Residue replacements in an antibody Fv modelled against a DUF4290 domain-containing protein

The target was a DUF4290 domain-containing protein from the Bacteroidota/Chlorobiota group.

Target sequence: MSYDRDILDRKVGRNAQLFAQAIARLDTARARFPYLRILVCLIEKAHPEWTRPEPRPRRVARLAEKMSGGALCPEEVAAVAQARDDERSPRSNGQKVKR

Starting Fv, numbered sequentially along each chain: VH: QVQLQQSDAELVKPGASVKISCKASGYTFTNYQIHWAKQKPEQGLEWIGYIYPGDGTTKYNEKFKGKATLTADKSSSTAYMQLNSLTSEDSAVYFCKRYHHSHWGQGTTLTVSS VL: DIQMTQSPASLSVSVGETVTITCRASENINYFLAWYQQKQGKSPQLLVYAANILEDGVPSRFSGSGSGTQYSLKINSLQSEDFGSYYCQHLFSLPETFGGGTRLEIK

Computed backbone of the complex, before any changes:
């Protein structure tokens, strides 16, 4: 049952849409958080061109909402996108001086 | 345009029950959680719980378990909160709000008076 | 439960001043924070979500910041329509607790 008209974003694909829908059934943001980090990563890697003035977390959040049929809160997804960026910082390796 | 219309203010006696409604329009009712909050002037806002109308899932703040019961009617796009065994501590303004948190009902004032 | 400590509880300021309201969470809430404005007799209105993203239609004089357990809402060049109450809420786990609120009054 995979039809092209059911795919909302061809770069992310149908499996990511099904994943978004499954994540949305988890009860709390804490429960969804590790899985939303994966989904956000997939969306961001599929859309490196999202460099317009509108914040990228907002764009990612809008797509995740659509992929889940409205069940995922875009405000939550945007927060996950910001937290993921913090976690991927190389700061624990001590290689970069930062002001 | 998204709108949440709550039922009118209620004046009730202690020990009674009340059912506050929250009628949704302008969006697909079953796609979004409806959250409820209580506001007393001296206590600010308290989160009561939510219902997801799509599958009927409810979650409650432990403080309100047994006090509040959340339901939804898909056919009328209306969420309900029933408050039981009312006391003067239940006198407050009660709000419904849609998940995305950008859309709140206008509030329903409950006064519990002997 | 995650407790939210909001400060100050009230603030008396003049139009044109800049104010900062803070919320401290008892544990990491990972940017899962919203700010609301509530005018007397009205419903709260979303100003900021994801800690620092302005809701559409909110003036740019509002800004949110913070991470981890410490978050702030800043209002630059206060306007007369900005007086009212402000609340934070974490959205990371249940219960989704509100801060105690800040009443912003005209000096």
């Amino acid at each position: 049952m995979s039809y092209d008209r059911d795919i909302l974003d061809r770069k992310v694909g149908r499996n990511a849409q099904l994943f978004a829908q499954a994540i949305a059934r988890l009860d709390t943001a804490r429960a969804r958080f590790p899985y939303l980090r994966i989904l956000v990563c997939l969306i961001e890697k599929a859309h490196p061109e999202w460099t317009r003035p509108e914040p990228r977390p907002r764009r990612v959040a809008r797509l995740a909402e659509k992929m889940s049929g409205g069940a995922l809160c875009p405000e939550e997804v945007a927060a996950v996108a910001q937290a993921r960026d913090d976690e991927r910082s190389p700061r624990s390796n001590g290689q970069k001086v930062k002001r | 345009q998204v709108q949440l219309q709550q039922s009118d203010a209620e004046l009730v006696k202690p020990g009674a029950s009340v059912k506050i409604s929250c009628k949704a329009s302008g969006y697909t009712f079953t796609n979004y959680q409806i959250h409820w909050a209580k506001q007393k002037p001296e206590q600010g806002l308290e989160w009561i719980g939510y219902i997801y109308p799509g599958d009927g899932t409810t979650k409650y703040n432990e403080k309100f378990k047994g006090k509040a019961t959340l339901t939804a009617d898909k056919s009328s796009s209306t969420a309900y909160m029933q408050l039981n065994s009312l006391t003067s501590e239940d006198s407050a303004v009660y709000f419904c709000k849609r998940y995305h948190h950008s859309h709140w009902g206008q509030g329903t004032t409950l006064t519990v008076s002997s | 439960d995650i407790q939210m400590t909001q400060s100050p509880a009230s603030l008396s300021v003049s139009v044109g001043e800049t104010v900062t309201i803070t919320c401290r969470a008892s544990e990491n809430i990972n940017y899962f924070l919203a700010w609301y404005q509530q005018k007397q007799g009205k419903s709260p209105q979303l100003l900021v979500y994801a800690a620092n993203i302005l809701e559409d239609g909110v003036p740019s004089r509002f800004s949110g910041s913070g991470s981890g357990t410490q978050y702030s809402l800043k209002i630059n060049s206060l306007q007369s329509e900005d007086f009212g109450s402000y609340y934070c809420q974490h959205l990371f786990s249940l219960p989704e607790t509100f801060g105690g609120g800040t009443r912003l009054e005209i000096k």

All structures and binding outcomes described here were predicted by computation, and none was measured in an assay.

In the first step, VH N31Y with VL Y31S was neither a gain nor a loss in predicted binding relative to the starting design, which remained the template (the best design so far). VL Tyr31, in CDR-L1, had lain against target Ala79, Gln82, Ala83 and Asp86. Serine covered less of this helix but kept the Gln82 contact and a hydrogen bond to Asp86. VH Tyr31 lost the asparagine's hydrogen bond to the backbone of target Gly69 and only grazed Gly70.

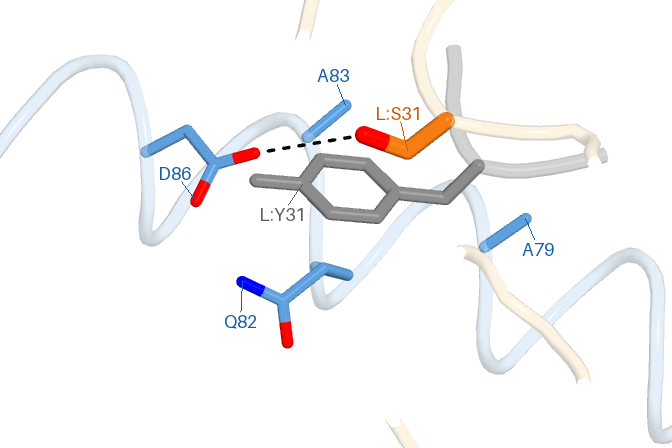
VL Y31S beside target Ala79, Gln82, Ala83 and Asp86, with the old side chain in gray, the new one in orange and target residues in blue. Only one of the repeated predictions is pictured each time, with dashes for its possible hydrogen bonds; only those that persist from model to model count as bonds in the text.

The second step combined VL E27I and VL Y31I, which sharply lowered predicted affinity. In the template, VL Glu27 formed a salt bridge with target Arg30, and VL Tyr31 hydrogen-bonded to target Asp86. An isoleucine side chain can do neither, which may explain the loss. However, the variant could not be placed reliably on the target, so its contacts were unknown, and it was discarded.

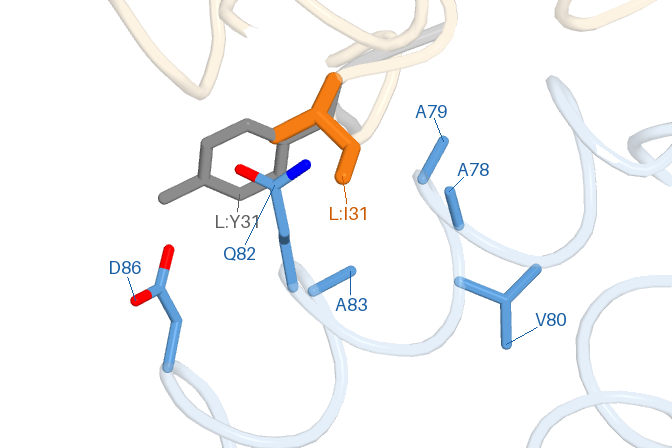
VL Y31I, laid onto the template's pose, with target Ala79, Gln82, Ala83, Asp86 and their neighbours.

The third step, VL I53T with VL F92L, was predicted to be a broadly neutral change and was not retained. In CDR-L3, leucine gave up the phenylalanine's contact with target Phe33, but stayed against Ala29 and Arg30 and formed main-chain hydrogen bonds with both. Such bonds do not require an aromatic ring, which may account for the tolerance. VL residue 53 made only glancing contact in either form.

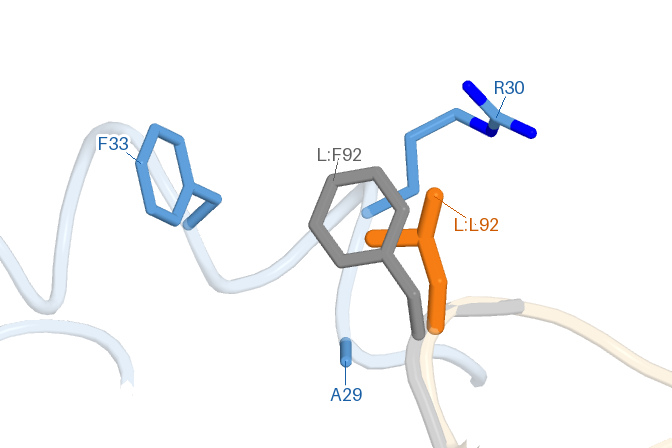
VL F92L beside target Ala29, Arg30 and Phe33.

For VL Y31N with VL Y49R, in the fourth step, the model expected binding to fall, and the template stood. VL Asn31 kept the hydrogen bond to target Asp86 but lost the packing along the helix. In the framework, VL Arg49 rested on target Glu75 as the tyrosine had, while bringing a positive charge close to target Arg58. Because a small polar residue had already been tolerated at VL position 31, this repulsion seemed the likelier cause.

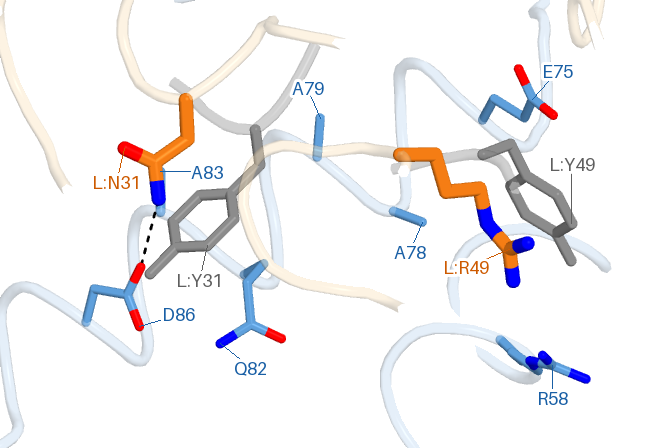
VL Y31N and VL Y49R, with target residues including Arg58, Glu75, Gln82 and Asp86.

As a result of VH Y52R and VH S102D, in the fifth step, predicted affinity increased, and the variant became the template. VH Tyr52, in CDR-H2, had made no stable contact, whereas arginine formed a salt bridge with target Asp27, a loop residue already held by VH Tyr50 and VH Lys59. In CDR-H3, VH Ser102 had only brushed target Glu75, and the aspartate found no lasting partner. The new charge pair was the more plausible source of the gain, although the replacements were not tested separately.

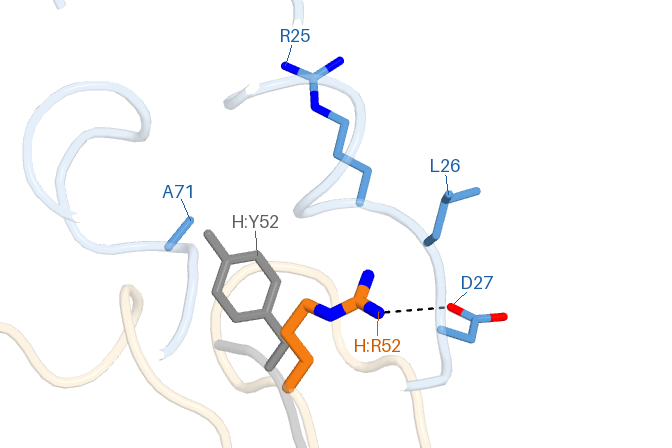
VH Y52R beside target Arg25, Leu26, Asp27 and Ala71.

In the sixth step, VH H100S with VL F32M was an improvement over the template in terms of modelled binding, and both were carried forward. VH Ser100 kept the histidine's contact with target Cys73 but not that with Pro74. VL Met32 occupied the phenylalanine's largely nonpolar site among target Ala29, Phe33, Glu76 and Ala79, without reaching Val80. VL Phe92 regained a contact with target Ala29, but both replaced positions touched less than before, so the contacts did not readily explain the gain.

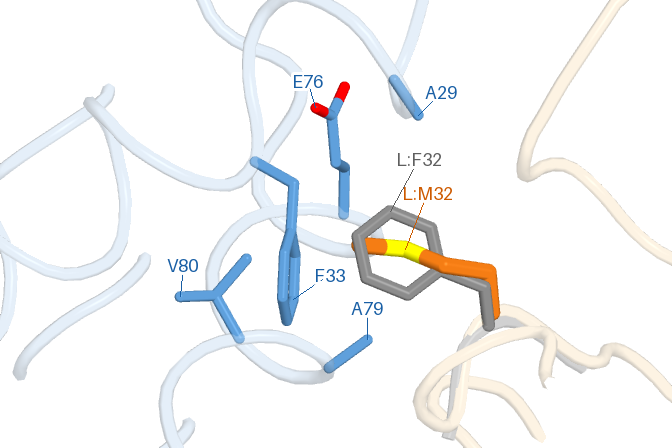
VL F32M among target Ala29, Phe33, Glu76, Ala79 and Val80.

The seventh step introduced VH D102Y and VL Y31K, which left predicted affinity about the same and were not kept. VL Lys31 still lay along target Ala79 and Gln82 and exchanged the hydrogen bond to Asp86 for a salt bridge. Like tyrosine, lysine offers a nonpolar stem with a polar tip, which may be why it could stand in. VH Tyr102 settled against target Glu75 without evident net benefit.

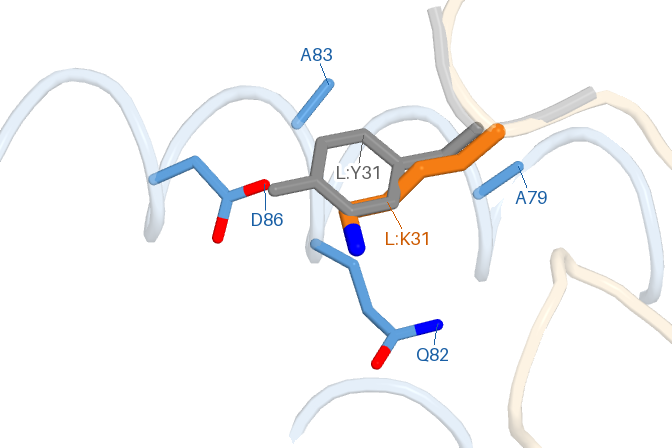
VL Y31K beside target Ala79, Gln82, Ala83 and Asp86.

The eighth step, VH T57N with VH S100D, was predicted to give a weaker binder and was set aside. VH Asn57 only skimmed target Asp27, where the threonine had made no stable contact. VH Asp100 loosened the serine's contact with target Cys73 and lay near Glu75. Next to it, VH His101 lost its hold on target Glu65 and Pro74, although VH Tyr32 gained a hydrogen bond to target Glu65. An added carboxylate near this acidic surface may have unsettled CDR-H3.

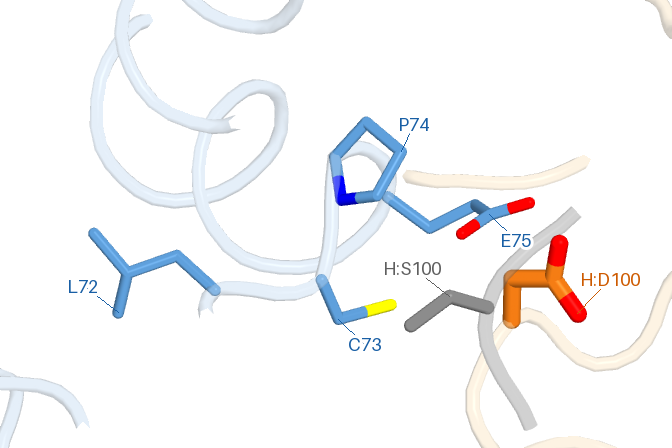
VH S100D beside target Leu72, Cys73, Pro74 and Glu75.

For VL L54I with VL S93G, in the ninth step, the model expected binding to hold, and the template was unchanged. VL Ile54 made a backbone hydrogen bond to target Arg58, which the leucine had scarcely reached in this template, while VL Gly93 lost the serine's contact with target Arg30. These differences were presumably either minor or offsetting.

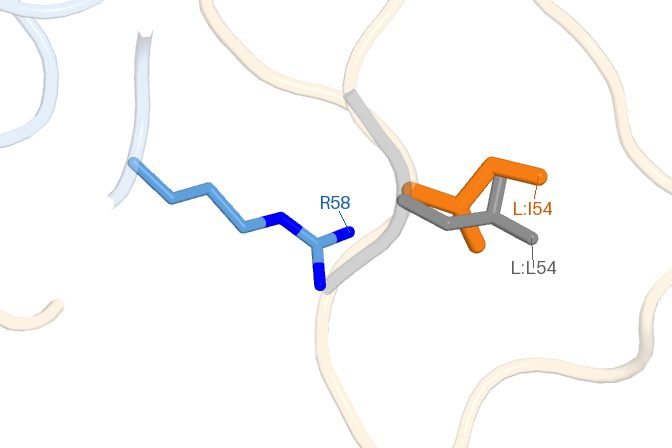
VL L54I beside target Arg58.

With VH Y50F and VH D102Y, in the tenth step, computed affinity stayed level, and neither was adopted. Removing the hydroxyl of VH Tyr50 removed its hydrogen bond to the backbone of target Asp27. VH Tyr102 again leaned on target Glu75, which the aspartate had only grazed. The hydrogen bond thus appeared dispensable, unless the added packing compensated for it.

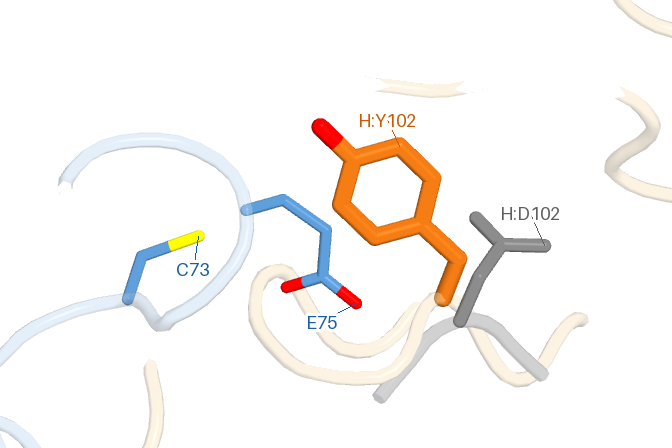
VH D102Y beside target Cys73 and Glu75.

In the eleventh step, VH H101S with VL A50L was a large setback in predicted binding, and the pair was rejected. VH His101 had hydrogen-bonded to target Glu65, rested on Pro74 and made a backbone hydrogen bond to Glu75, none of which survived with serine. VL Ala50 had fitted against target Ala78 and Ala79, whereas leucine met Glu75 instead. The Fv shifted, and VH Tyr50 and VH Lys59 lost target Asp27. Loss of the histidine, crowding at a close-fitting helix surface, or both could have been responsible.

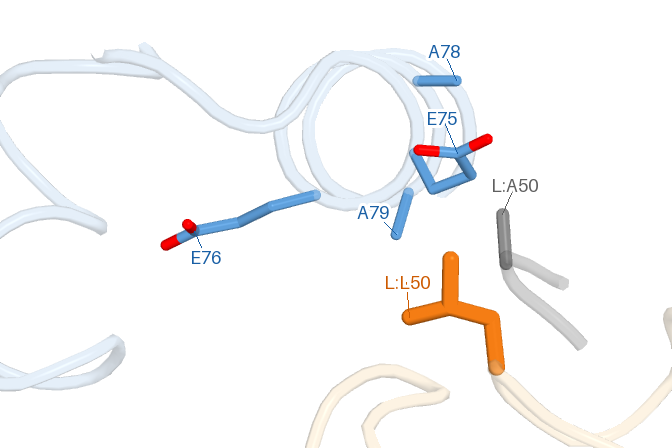
VL A50L beside target Glu75, Glu76, Ala78 and Ala79.

The twelfth step paired VH Y99W with VL S93P, which greatly reduced predicted affinity and left the template in place. VH Tyr99 had lain against target Cys73, and VL Ser93 against target Arg30. Tryptophan may have been too bulky, or proline may have distorted CDR-L3 beside its main-chain bond to the target. No dependable model of the complex emerged to support either explanation.

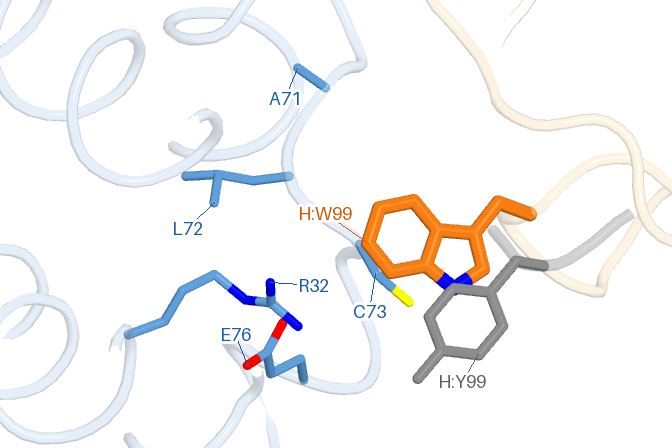
VH Y99W with target Arg32, Ala71, Leu72, Cys73 and Glu76.

The thirteenth step, VH Y32H with VL M32F, was predicted to give a stronger binder, which became the template. The restored VL Phe32 kept the methionine's contacts and again reached target Val80. VH His32 had no stable contact, where tyrosine had brushed target Glu65, but elsewhere VH Tyr99 gained a hydrogen bond to target Glu76 and VH Asp102 a backbone hydrogen bond to target Glu75. Fuller packing or a resettled CDR-H3 may have helped. Since the opposite replacement at VL position 32 had also been part of a gain, phenylalanine could not be credited alone.

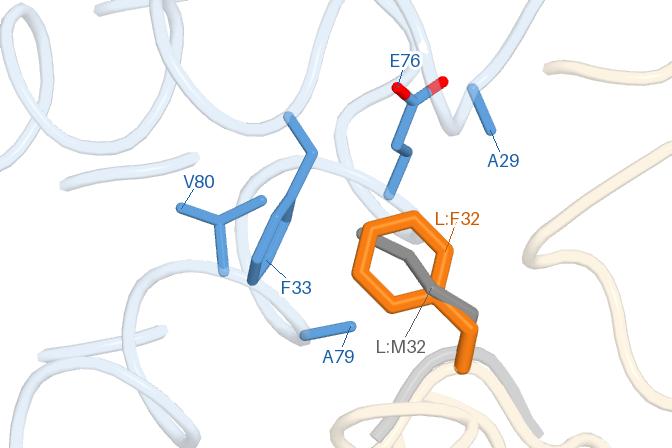
VL M32F among target Ala29, Phe33, Glu76, Ala79 and Val80.

For VL Y49R with VL L54E, in the fourteenth step, the model expected binding to fall steeply, and the template was kept. VL Arg49 retained the tyrosine's contact with target Glu75, lost that with Ala78 and again approached the like charge of Arg58. VL Glu54 preserved the backbone hydrogen bond to target Arg58 but formed no salt bridge with it. Hydrogen bonds from VH Arg52 to target Arg25 and from VH Tyr99 to target Glu76 also disappeared. This repeated loss strengthened the case against arginine at VL position 49, although the glutamate may have contributed.

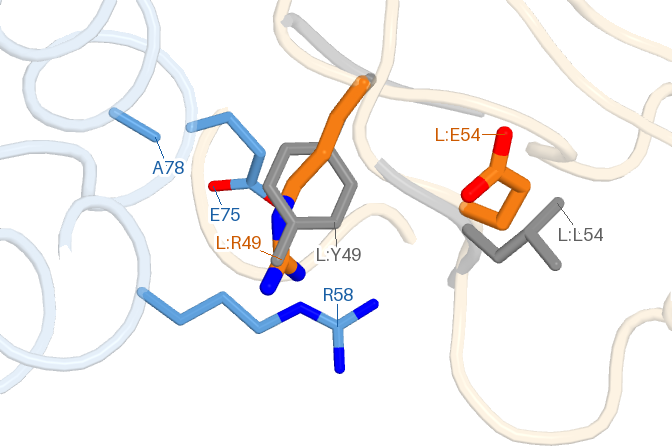
VL Y49R and VL L54E beside target Arg58, Glu75 and Ala78.

After VH S100H and VL N30F, in the fifteenth step, predicted affinity held, and the pair was not taken forward. VH His100 touched target Ala71 as well as Cys73, while VH Tyr99 lost its hydrogen bond to target Glu76. VL Phe30 lay against target Phe33, as the asparagine had. Together, the larger side chains seemed to offer no advantage.

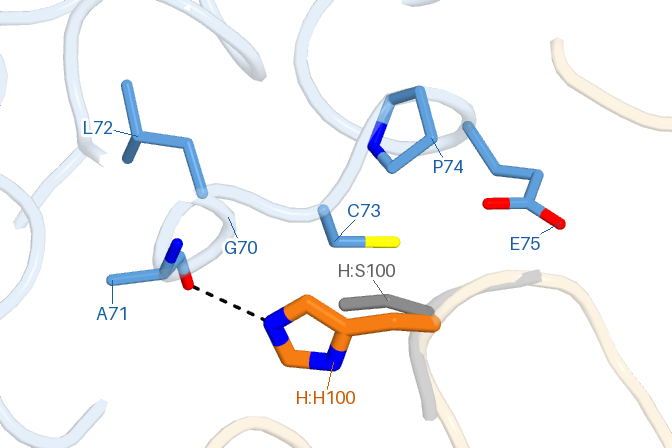
VH S100H beside the target segment from Gly70 to Glu75.

In the sixteenth step, VH H32F with VH R52N was a move backward from the template in predicted binding. VH residue 32 had no stable target contact in either form. VH Arg52, despite lying near target Arg32, had formed a salt bridge with target Asp27 and hydrogen bonds to the backbone of Arg25 and Leu26, all of which asparagine lost. The bonds from VH Tyr99 to target Glu76 and from VH Asp102 to target Glu75 went as well. Together with the fifth step, this suggested that the arginine contributed to the modelled interface.

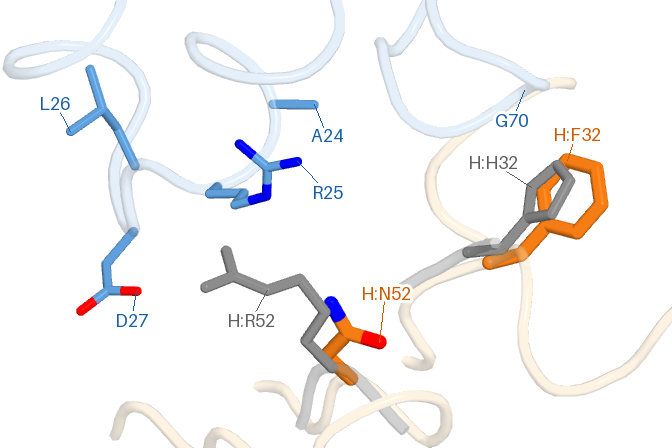
VH R52N and VH H32F, with target Ala24, Arg25, Leu26, Asp27 and Gly70.

The best design overall was therefore that of the thirteenth step, which had a confidently modelled interface and was predicted to bind far better than the starting Fv. It carried VH Y32H, Y52R, H100S and S102D, while VL had returned to its original sequence.

Final design: VH: QVQLQQSDAELVKPGASVKISCKASGYTFTNHQIHWAKQKPEQGLEWIGYIRPGDGTTKYNEKFKGKATLTADKSSSTAYMQLNSLTSEDSAVYFCKRYSHDHWGQGTTLTVSS VL: DIQMTQSPASLSVSVGETVTITCRASENINYFLAWYQQKQGKSPQLLVYAANILEDGVPSRFSGSGSGTQYSLKINSLQSEDFGSYYCQHLFSLPETFGGGTRLEIK

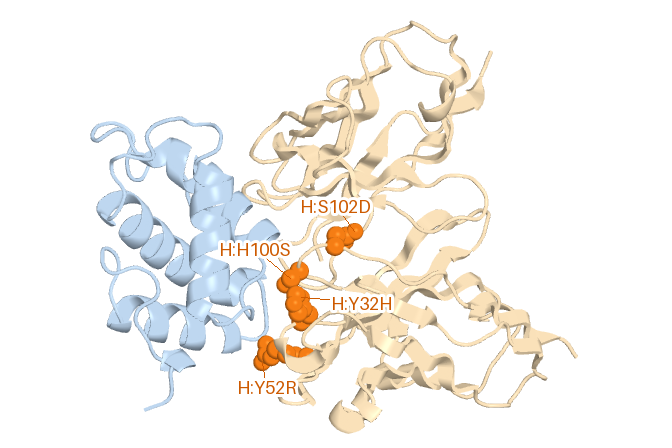
The whole final complex, with the target in pale blue, the binder in pale orange and the side chains that differ from the start as orange spheres.

Because every step changed two residues, the preferences of single positions remained inferences. In VH, the predictions favoured long, positively charged side chains facing target Asp27, supplied by VH Arg52 and VH Lys59. Against target Glu65 and the stretch from Cys73 to Glu76, they favoured keeping VH Tyr99 and VH His101, with serine or histidine rather than aspartate between them. VH position 102 accepted either aspartate or tyrosine.

In VL, the predictions favoured a hydrophobic phenylalanine or methionine at position 32, between target Phe33 and Ala79, and a small residue at position 50, against target Ala78 and Ala79. VL position 31 accepted tyrosine, serine or lysine, each able to bond to target Asp86. Around target Arg30, the favoured arrangement was an acidic VL Glu27 and a main-chain hydrogen bond from phenylalanine or leucine at VL position 92. The most consistent warning was against replacing VL Tyr49 with arginine near target Arg58. With less certainty about the individual residues, the predictions also argued against isoleucine at VL positions 27 and 31, added bulk at VL position 50 or VH position 99, and proline at VL position 93.